A binder for this site on an Ig-like domain-containing protein from Bacillota faces a largely polar surface of strands and loops, where acids, amides and hydroxyls lie among a few basic and hydrophobic side chains. Such groups are well served by water, and covering them carries a cost that new interactions must repay.

The target sequence is: MIYSGDTVRLKCHFKSLNGQSVDPTNPTLTTYDTDQTQIEQINLDDTNKEDVGVYFVDYQVPDDKQKIIFEFRGEHNSNPIVVRDSLEIKFN

The starting binder is an antibody Fv: VH: QVQLVQSGAEVKKPGSSVKVSCKASGGDFSKDRISWVRQAPGQGLEYLGEVFVGTGNTNYNKKFKGRVTITADKSTSTAYMELSSLRSEDTAVYYCARFLQPGRKPKNGRDYWGQGTMVTVSS VL: DVVMTQSPLSLPVTLGQPASISCRSSQSLVNIFGINTLNWFQQRPGQSPRRLIYKGSDRVSGVPDRFSGSGSGTDFTLKISRVEAEDVGVYYCMQSLMPPYTFGQGTKLEIK

Structure prediction before any mutation:
């Protein structure tokens, strides 16, 4: 259960087409509301990395949304790698 | 009506720093995304970075290698861009802007741009 | 970084005639919702930039309908159906898919 104002760890694992863990170039996290409007976009660096290909953001959940969509994105061999999911947010 | 008013022109020596202010009025600054764009004389536009005022999160163009710091002060509705270790090639007009947020429909309606701040770096 | 390439870089146009500006990106600008994250800006002489088009084809409120955007993915076009004197300036495309956001080189539109 995720509540308004919580900090939640958003996490992804970037993998090549062969299923191997890869560190993409220019990794980012982008969050959107359900109207497809971008909320935030965050550049990722080594402080956001747990392991090869494993990236995270400790994200403060917005106080005015019931659902967000998040997208981890980077590039490998000039092609995008994208991992996306959604987060439901509840009020007390 | 939203309005962005920037601080005045600056003349700086190489190696120094400059801090440009961008005061917002007419709207909810705490919901704003304030971006910074520069334009060298006779050249095109270049993105520097941005701040999401509500969270304090920032994006920076890595070209500047940590020389850019963008902040916001909610109490004065003012965003700041500081550029350190100035070089002559940093001579430019620096703009702040509140960009529209284009979901299915744009939530802001339009962009709002500051008037620009000329920063001249010369020895 | 996503490279944005405009053509032409200089565009002399007779008043009342159409104008067309091309923008190409080094990679697709389509986001997770199928939206083209391509924007067009106008900068009149001595003024701050002004956004004309977002999402590749949607006009910003207050922009005259003689401005239209088209294209998808990597190839985009800005058209002015009938150029007016007030349209003089430099036009930039910009991608907003991923940071750093990047602009084309600019197209200087001049009357004749």

All structures and binding outcomes here are computed predictions, not laboratory measurements. Binder residues are marked HC (heavy chain) or LC (light chain) and numbered sequentially along each chain; unmarked residues belong to the target. Each variant is made from, and compared with, the best design so far, called the parent sequence. The starting Fv has no reliably predicted position on the target.

The first variant, HC R33T with HC F52Q, is a poorer predicted binder. It exchanges a cation in CDR-H1 and an aromatic ring in CDR-H2 for neutral polar groups. Neither design is placed with confidence, so contacts cannot explain the difference.

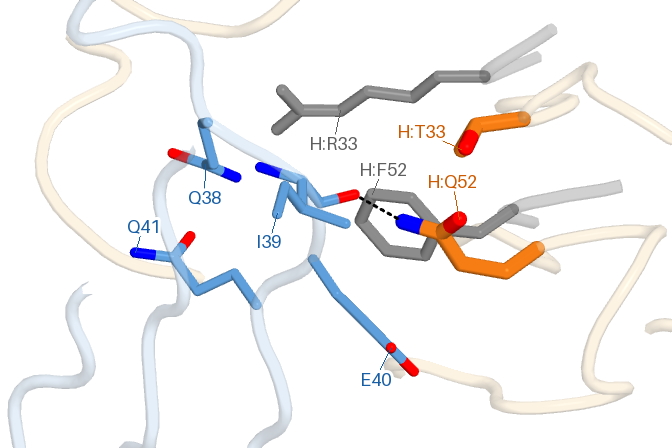
HC F52Q and HC R33T near target Gln38, Ile39, Glu40 and Gln41, with old side chains gray, new ones orange and target residues blue. Only one of the repeated predictions is pictured each time, with dashes for its possible hydrogen bonds; only those that persist from model to model count as bonds in the text.

With HC T55S and LC P100I, predicted binding is far stronger, and a defined complex emerges. HC Ser55 hydrogen-bonds to Glu40, while LC Ile100 only grazes Asn43. Serine may present its hydroxyl to the carboxylate more easily than branched threonine, and removing a proline may let CDR-L3 settle differently, but these effects cannot be separated. Both replacements enter the parent sequence.

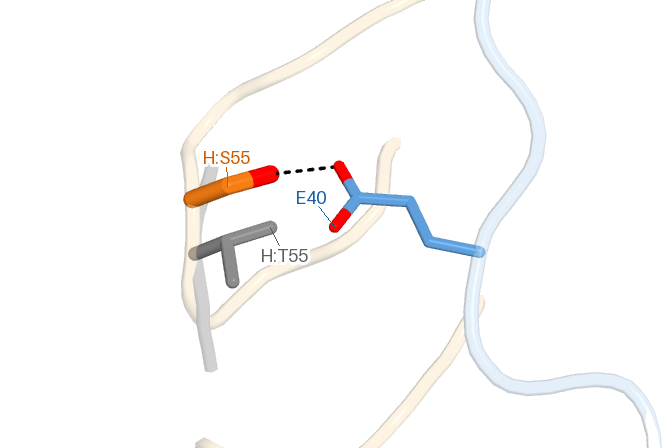
HC T55S beside target Glu40.

Combining HC N57S with LC P99T makes the modelled interaction much weaker. In the parent, HC Asn57 hydrogen-bonds to the Gln41 backbone and rests against Ile42, and LC Pro99 lies against Thr28, Gln41 and Asn43. The variant has no dependable placement. Serine may be too short to reach the strand, and threonine may fit less snugly than the proline ring.

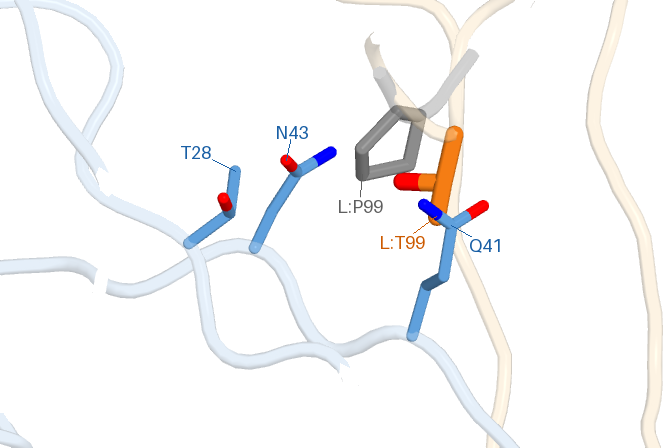
LC P99T, overlaid on the parent's pose, with target Thr28, Gln41 and Asn43.

Predicted affinity decreases sharply with HC N59M and HC R104N, and the binding mode becomes uncertain. HC Asn59 hydrogen-bonds to the backbone of Gln41 and Asn43, which methionine cannot do in the same way. Since HC Arg104 only brushes Thr37, the lost CDR-H2 amide is the likelier cause, though it is not tested alone.

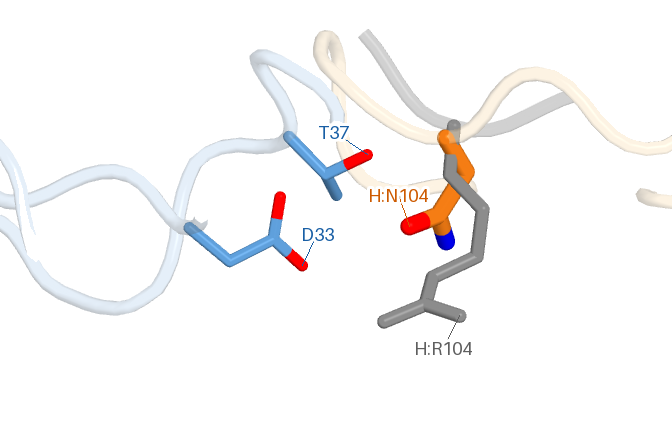
HC R104N, overlaid on the parent's pose, with target Asp33 and Thr37.

The pair HC R33Y and LC F33Y is predicted to impair binding greatly, leaving no well-defined complex. The parent's HC Arg33 hydrogen-bonds to Gln38 and Gln41, and LC Phe33 nestles against Tyr32, Gln36 and Ile69. Tyrosine probably cannot match the reach and multiple donors of arginine, while on the light chain it may push a hydroxyl into a partly nonpolar patch.

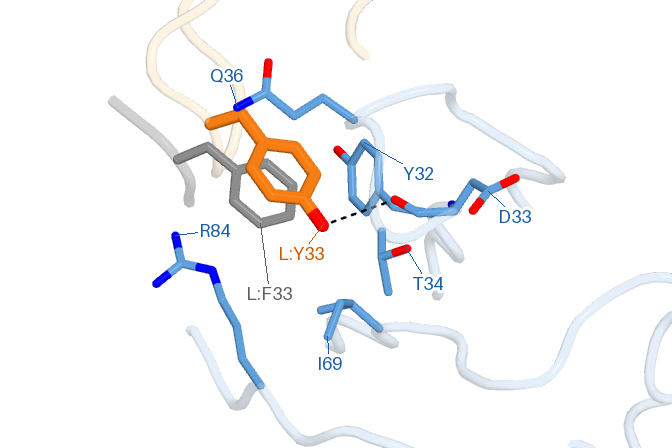
LC F33Y among target Tyr32, Gln36, Ile69 and Arg84.

A variant carrying LC I32W and LC Y101N is a much poorer predicted binder. LC Ile32 fits against Tyr32, Glu71 and Arg84, with its backbone hydrogen-bonded to Arg84. Tryptophan instead meets Ile69 and Arg84 without that bond, and LC Asn101 gives up the tyrosine's faint contacts with Gln38 and Gln41. Elsewhere, Gln38 loses its bonds to HC Arg33 and LC Ser96, and Asn43 its packing with HC Asn59, suggesting a shift that spreads across both chains.

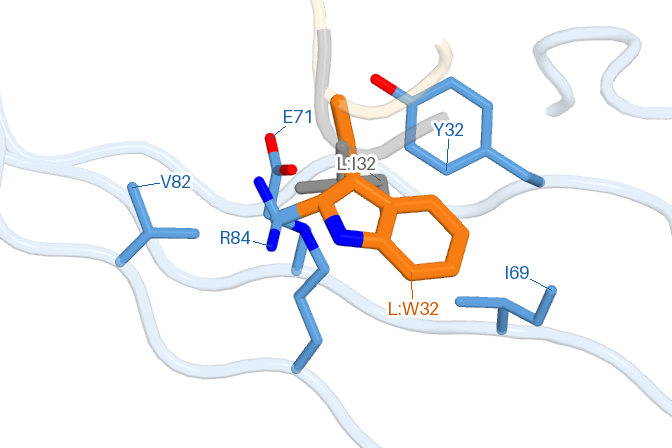
LC I32W with target Tyr32, Ile69, Glu71, Val82 and Arg84.

After LC F33V and LC S96G, predicted binding is far weaker and the Fv cannot be positioned reliably. Valine is probably too small to span Tyr32, Gln36 and Ile69 as the phenyl ring does. LC Ser96 bonds to Gln38 through its backbone, which glycine retains, so any harm there may come from added flexibility.

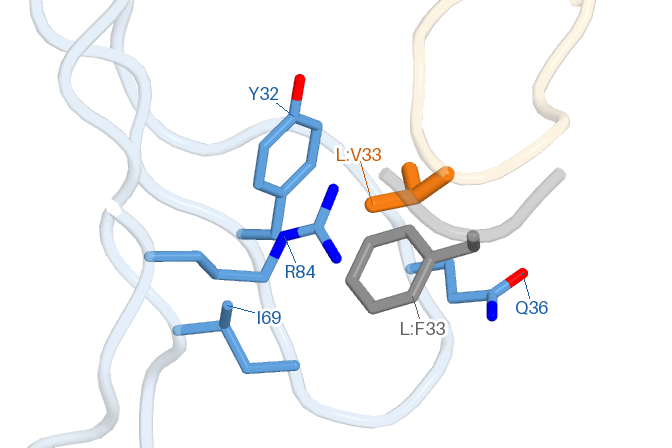
LC F33V with target Tyr32, Gln36, Ile69 and Arg84.

HC K31F together with LC I35L brings a large decrease in predicted affinity, with no clear docking arrangement. HC Lys31 forms a salt bridge with Asp63, and phenylalanine offers this acidic loop no countercharge. That seems more consequential than the conservative replacement of LC Ile35, which scarcely reaches Gln36.

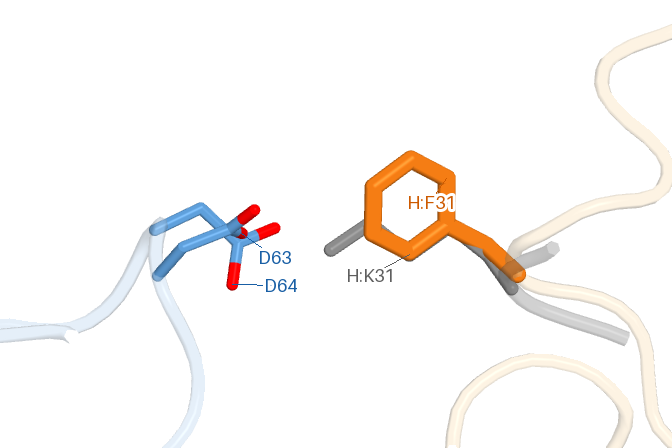
HC K31F, overlaid on the parent's pose, with target Asp63 and Asp64.

The modelled interaction gets far weaker with HC N57K and LC M98S, and its geometry is unresolved. Long, flexible lysine may be a poor substitute for the compact amide that bonds to the Gln41 backbone. Serine, meanwhile, lacks most of the side chain that LC Met98 lays against Thr28 and Arg73.

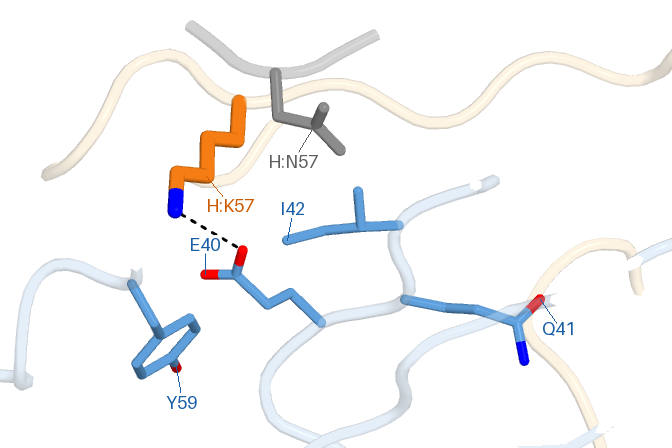
HC N57K near target Glu40, Gln41, Ile42 and Tyr59.

Introducing HC R104G and LC I100P, the latter restoring the original proline, gives a much poorer predicted binder. HC Gly104 trades a marginal contact with Thr37 for a main-chain hydrogen bond with Gln36, and LC Tyr101 gains a bond to Gln41. However, LC Pro100 makes no lasting contact, LC Ser96 loses its bond to Gln38, and LC Met98 leaves Thr28. LC Ile100 may therefore matter more for the shape of CDR-L3 than for its light touch on Asn43, although the glycine could also be responsible.

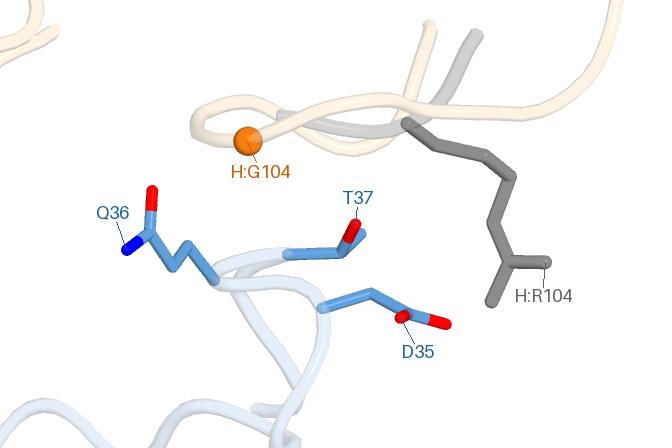
HC R104G with target Asp35, Gln36 and Thr37, the parent overlaid on the variant's pose.

HC N57Y with LC F33Y is predicted to impair binding severely, and no trustworthy complex results. A bulky ring displaces the amide beside Gln41 and Ile42, and the ring facing Tyr32 and Ile69 again acquires a hydroxyl. Serine, lysine and tyrosine all accompany large losses, which suggests a specific need for HC Asn57, although each comes with a second replacement.

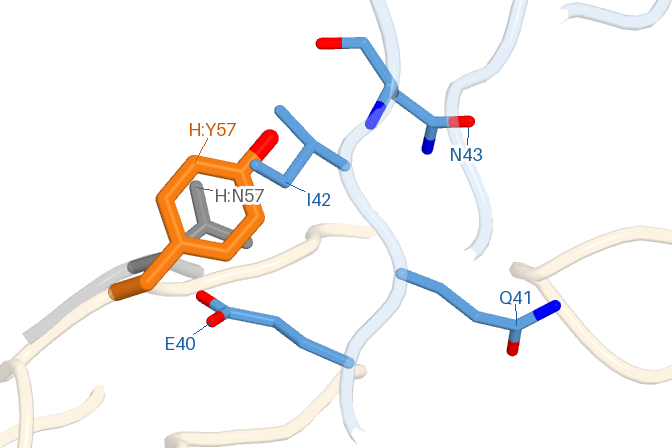
HC N57Y, overlaid on the parent's pose, with target Glu40, Gln41, Ile42 and Asn43.

With HC Q101T and LC I35L, predicted binding is weaker. HC Thr101 keeps the glutamine's packing against Thr37 and adds Gln38, while LC Leu35 skims Gln36 just as isoleucine does. These contacts do not account for the decline.

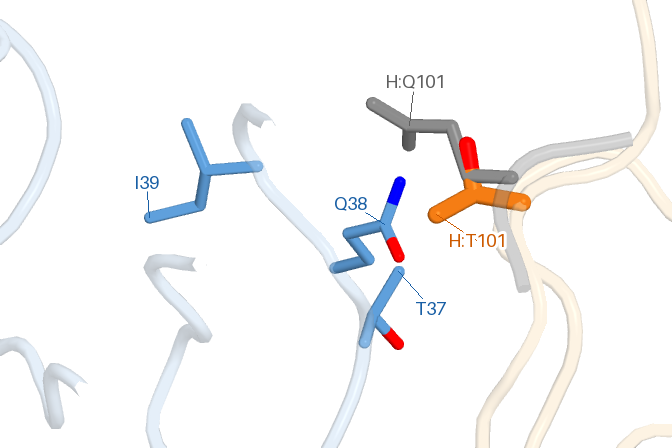
HC Q101T beside target Thr37, Gln38 and Ile39.

Predicted affinity decreases with HC R104W and LC L97I. Locally little changes: tryptophan, like arginine, hardly meets Thr37, and LC Ile97 preserves the backbone bond to Gln41 and the packing against Arg73. Yet HC Arg33 loses its bond to Gln38, HC Asn57 its contact with Ile42, and HC Gln101 its contact with Thr37. The altered side-chain shapes may ease the heavy chain out of position.

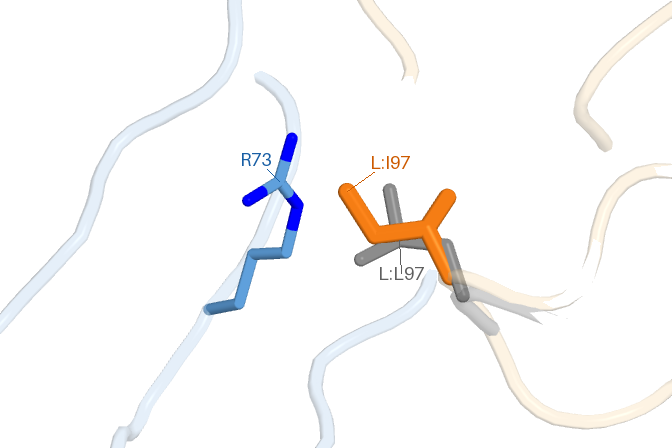
LC L97I beside target Arg73.

The variant with LC M98R and LC Y101R is a better predicted binder. Like methionine, LC Arg98 lies along Arg73, but it also hydrogen-bonds to Thr28 and the Asn26 backbone and forms a salt bridge with Glu75. These bonds plausibly outweigh repulsion from Arg73. LC Arg101 retains only a faint contact with Gln38, though an indirect contribution cannot be excluded. Elsewhere, HC Asn59 exchanges packing for a hydrogen bond to Asn43, and HC Arg104 gains packing and a main-chain bond with Asp35, while HC Pro102 loses both kinds of contact with Gln38. Both replacements enter the parent sequence.

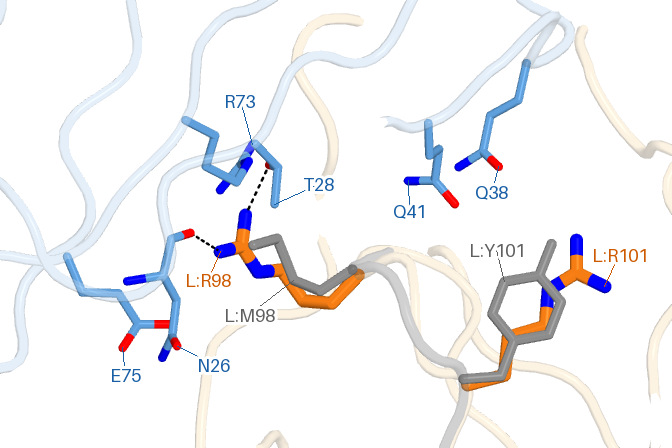
LC M98R and LC Y101R with target Asn26, Thr28, Gln38, Gln41, Arg73 and Glu75.

Against this new parent, HC F52S and LC L97V make the modelled interaction much weaker, with no assured orientation. HC Phe52 covers Glu40 and Gln41, while LC Leu97 leans on Arg73 and bonds to Gln41 through its backbone. Shortening both side chains probably strips away packing that supports the hydrogen bonds around Gln41.

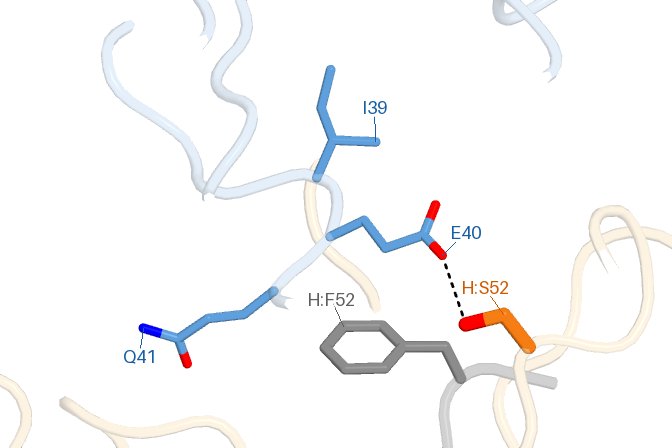
HC F52S beside target Ile39, Glu40 and Gln41.

Predicted binding is far weaker with HC K107P and LC R98Q, and the complex is poorly defined. HC Lys107, although near Lys65, forms salt bridges with Asp33 and Asp35; proline removes that charge and constrains the backbone. Glutamine can still hydrogen-bond but cannot form the arginine's salt bridge with Glu75. Losing ion pairs at separate acidic patches is a reasonable explanation, with the share of each unknown.

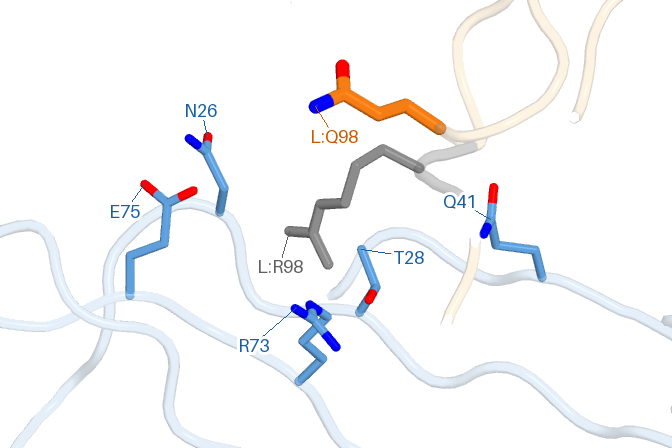
LC R98Q with target Asn26, Thr28, Gln41, Arg73 and Glu75.

The best design overall carries HC T55S, LC M98R, LC P100I and LC Y101R. It is a far better predicted binder than the starting Fv, with a confidently modelled interface.

Its sequence is: VH: QVQLVQSGAEVKKPGSSVKVSCKASGGDFSKDRISWVRQAPGQGLEYLGEVFVGSGNTNYNKKFKGRVTITADKSTSTAYMELSSLRSEDTAVYYCARFLQPGRKPKNGRDYWGQGTMVTVSS VL: DVVMTQSPLSLPVTLGQPASISCRSSQSLVNIFGINTLNWFQQRPGQSPRRLIYKGSDRVSGVPDRFSGSGSGTDFTLKISRVEAEDVGVYYCMQSLRPIRTFGQGTKLEIK

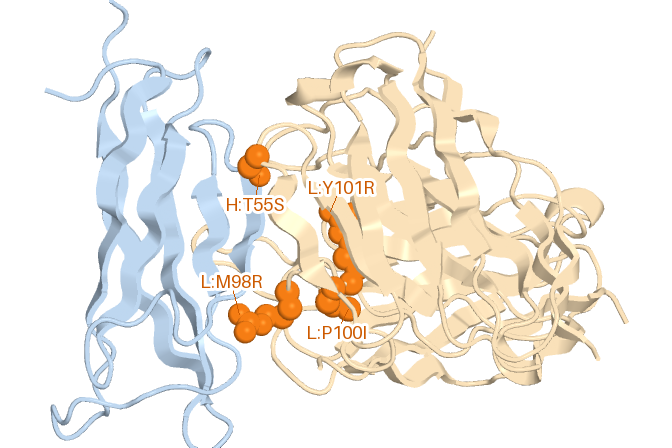
The final complex, with the target pale blue, the binder pale orange and side chains that differ from the start as orange spheres.

Because every variant pairs two replacements, preferences at single positions remain inferences. The predictions favor a binder that satisfies the polar stretch from Gln38 to Asn43: arginine at HC 33 for the glutamines, a small hydroxyl at HC 55 for Glu40, and asparagines at HC 57 and HC 59 for the strand backbone. HC Phe52, LC Leu97 and LC Pro99 supply packing around these bonds, with isoleucine rather than proline at LC 100. The patch around Tyr32 favors closely fitted nonpolar side chains, namely LC Ile32 and LC Phe33. The outlying acids favor cations, with HC Lys31 at Asp63 and Asp64, HC Lys107 at Asp33 and Asp35, and LC Arg98 at Glu75. The predictions argue against removing those charges, replacing the backbone-binding amides, or making the fitted hydrophobic residues larger, smaller or more polar.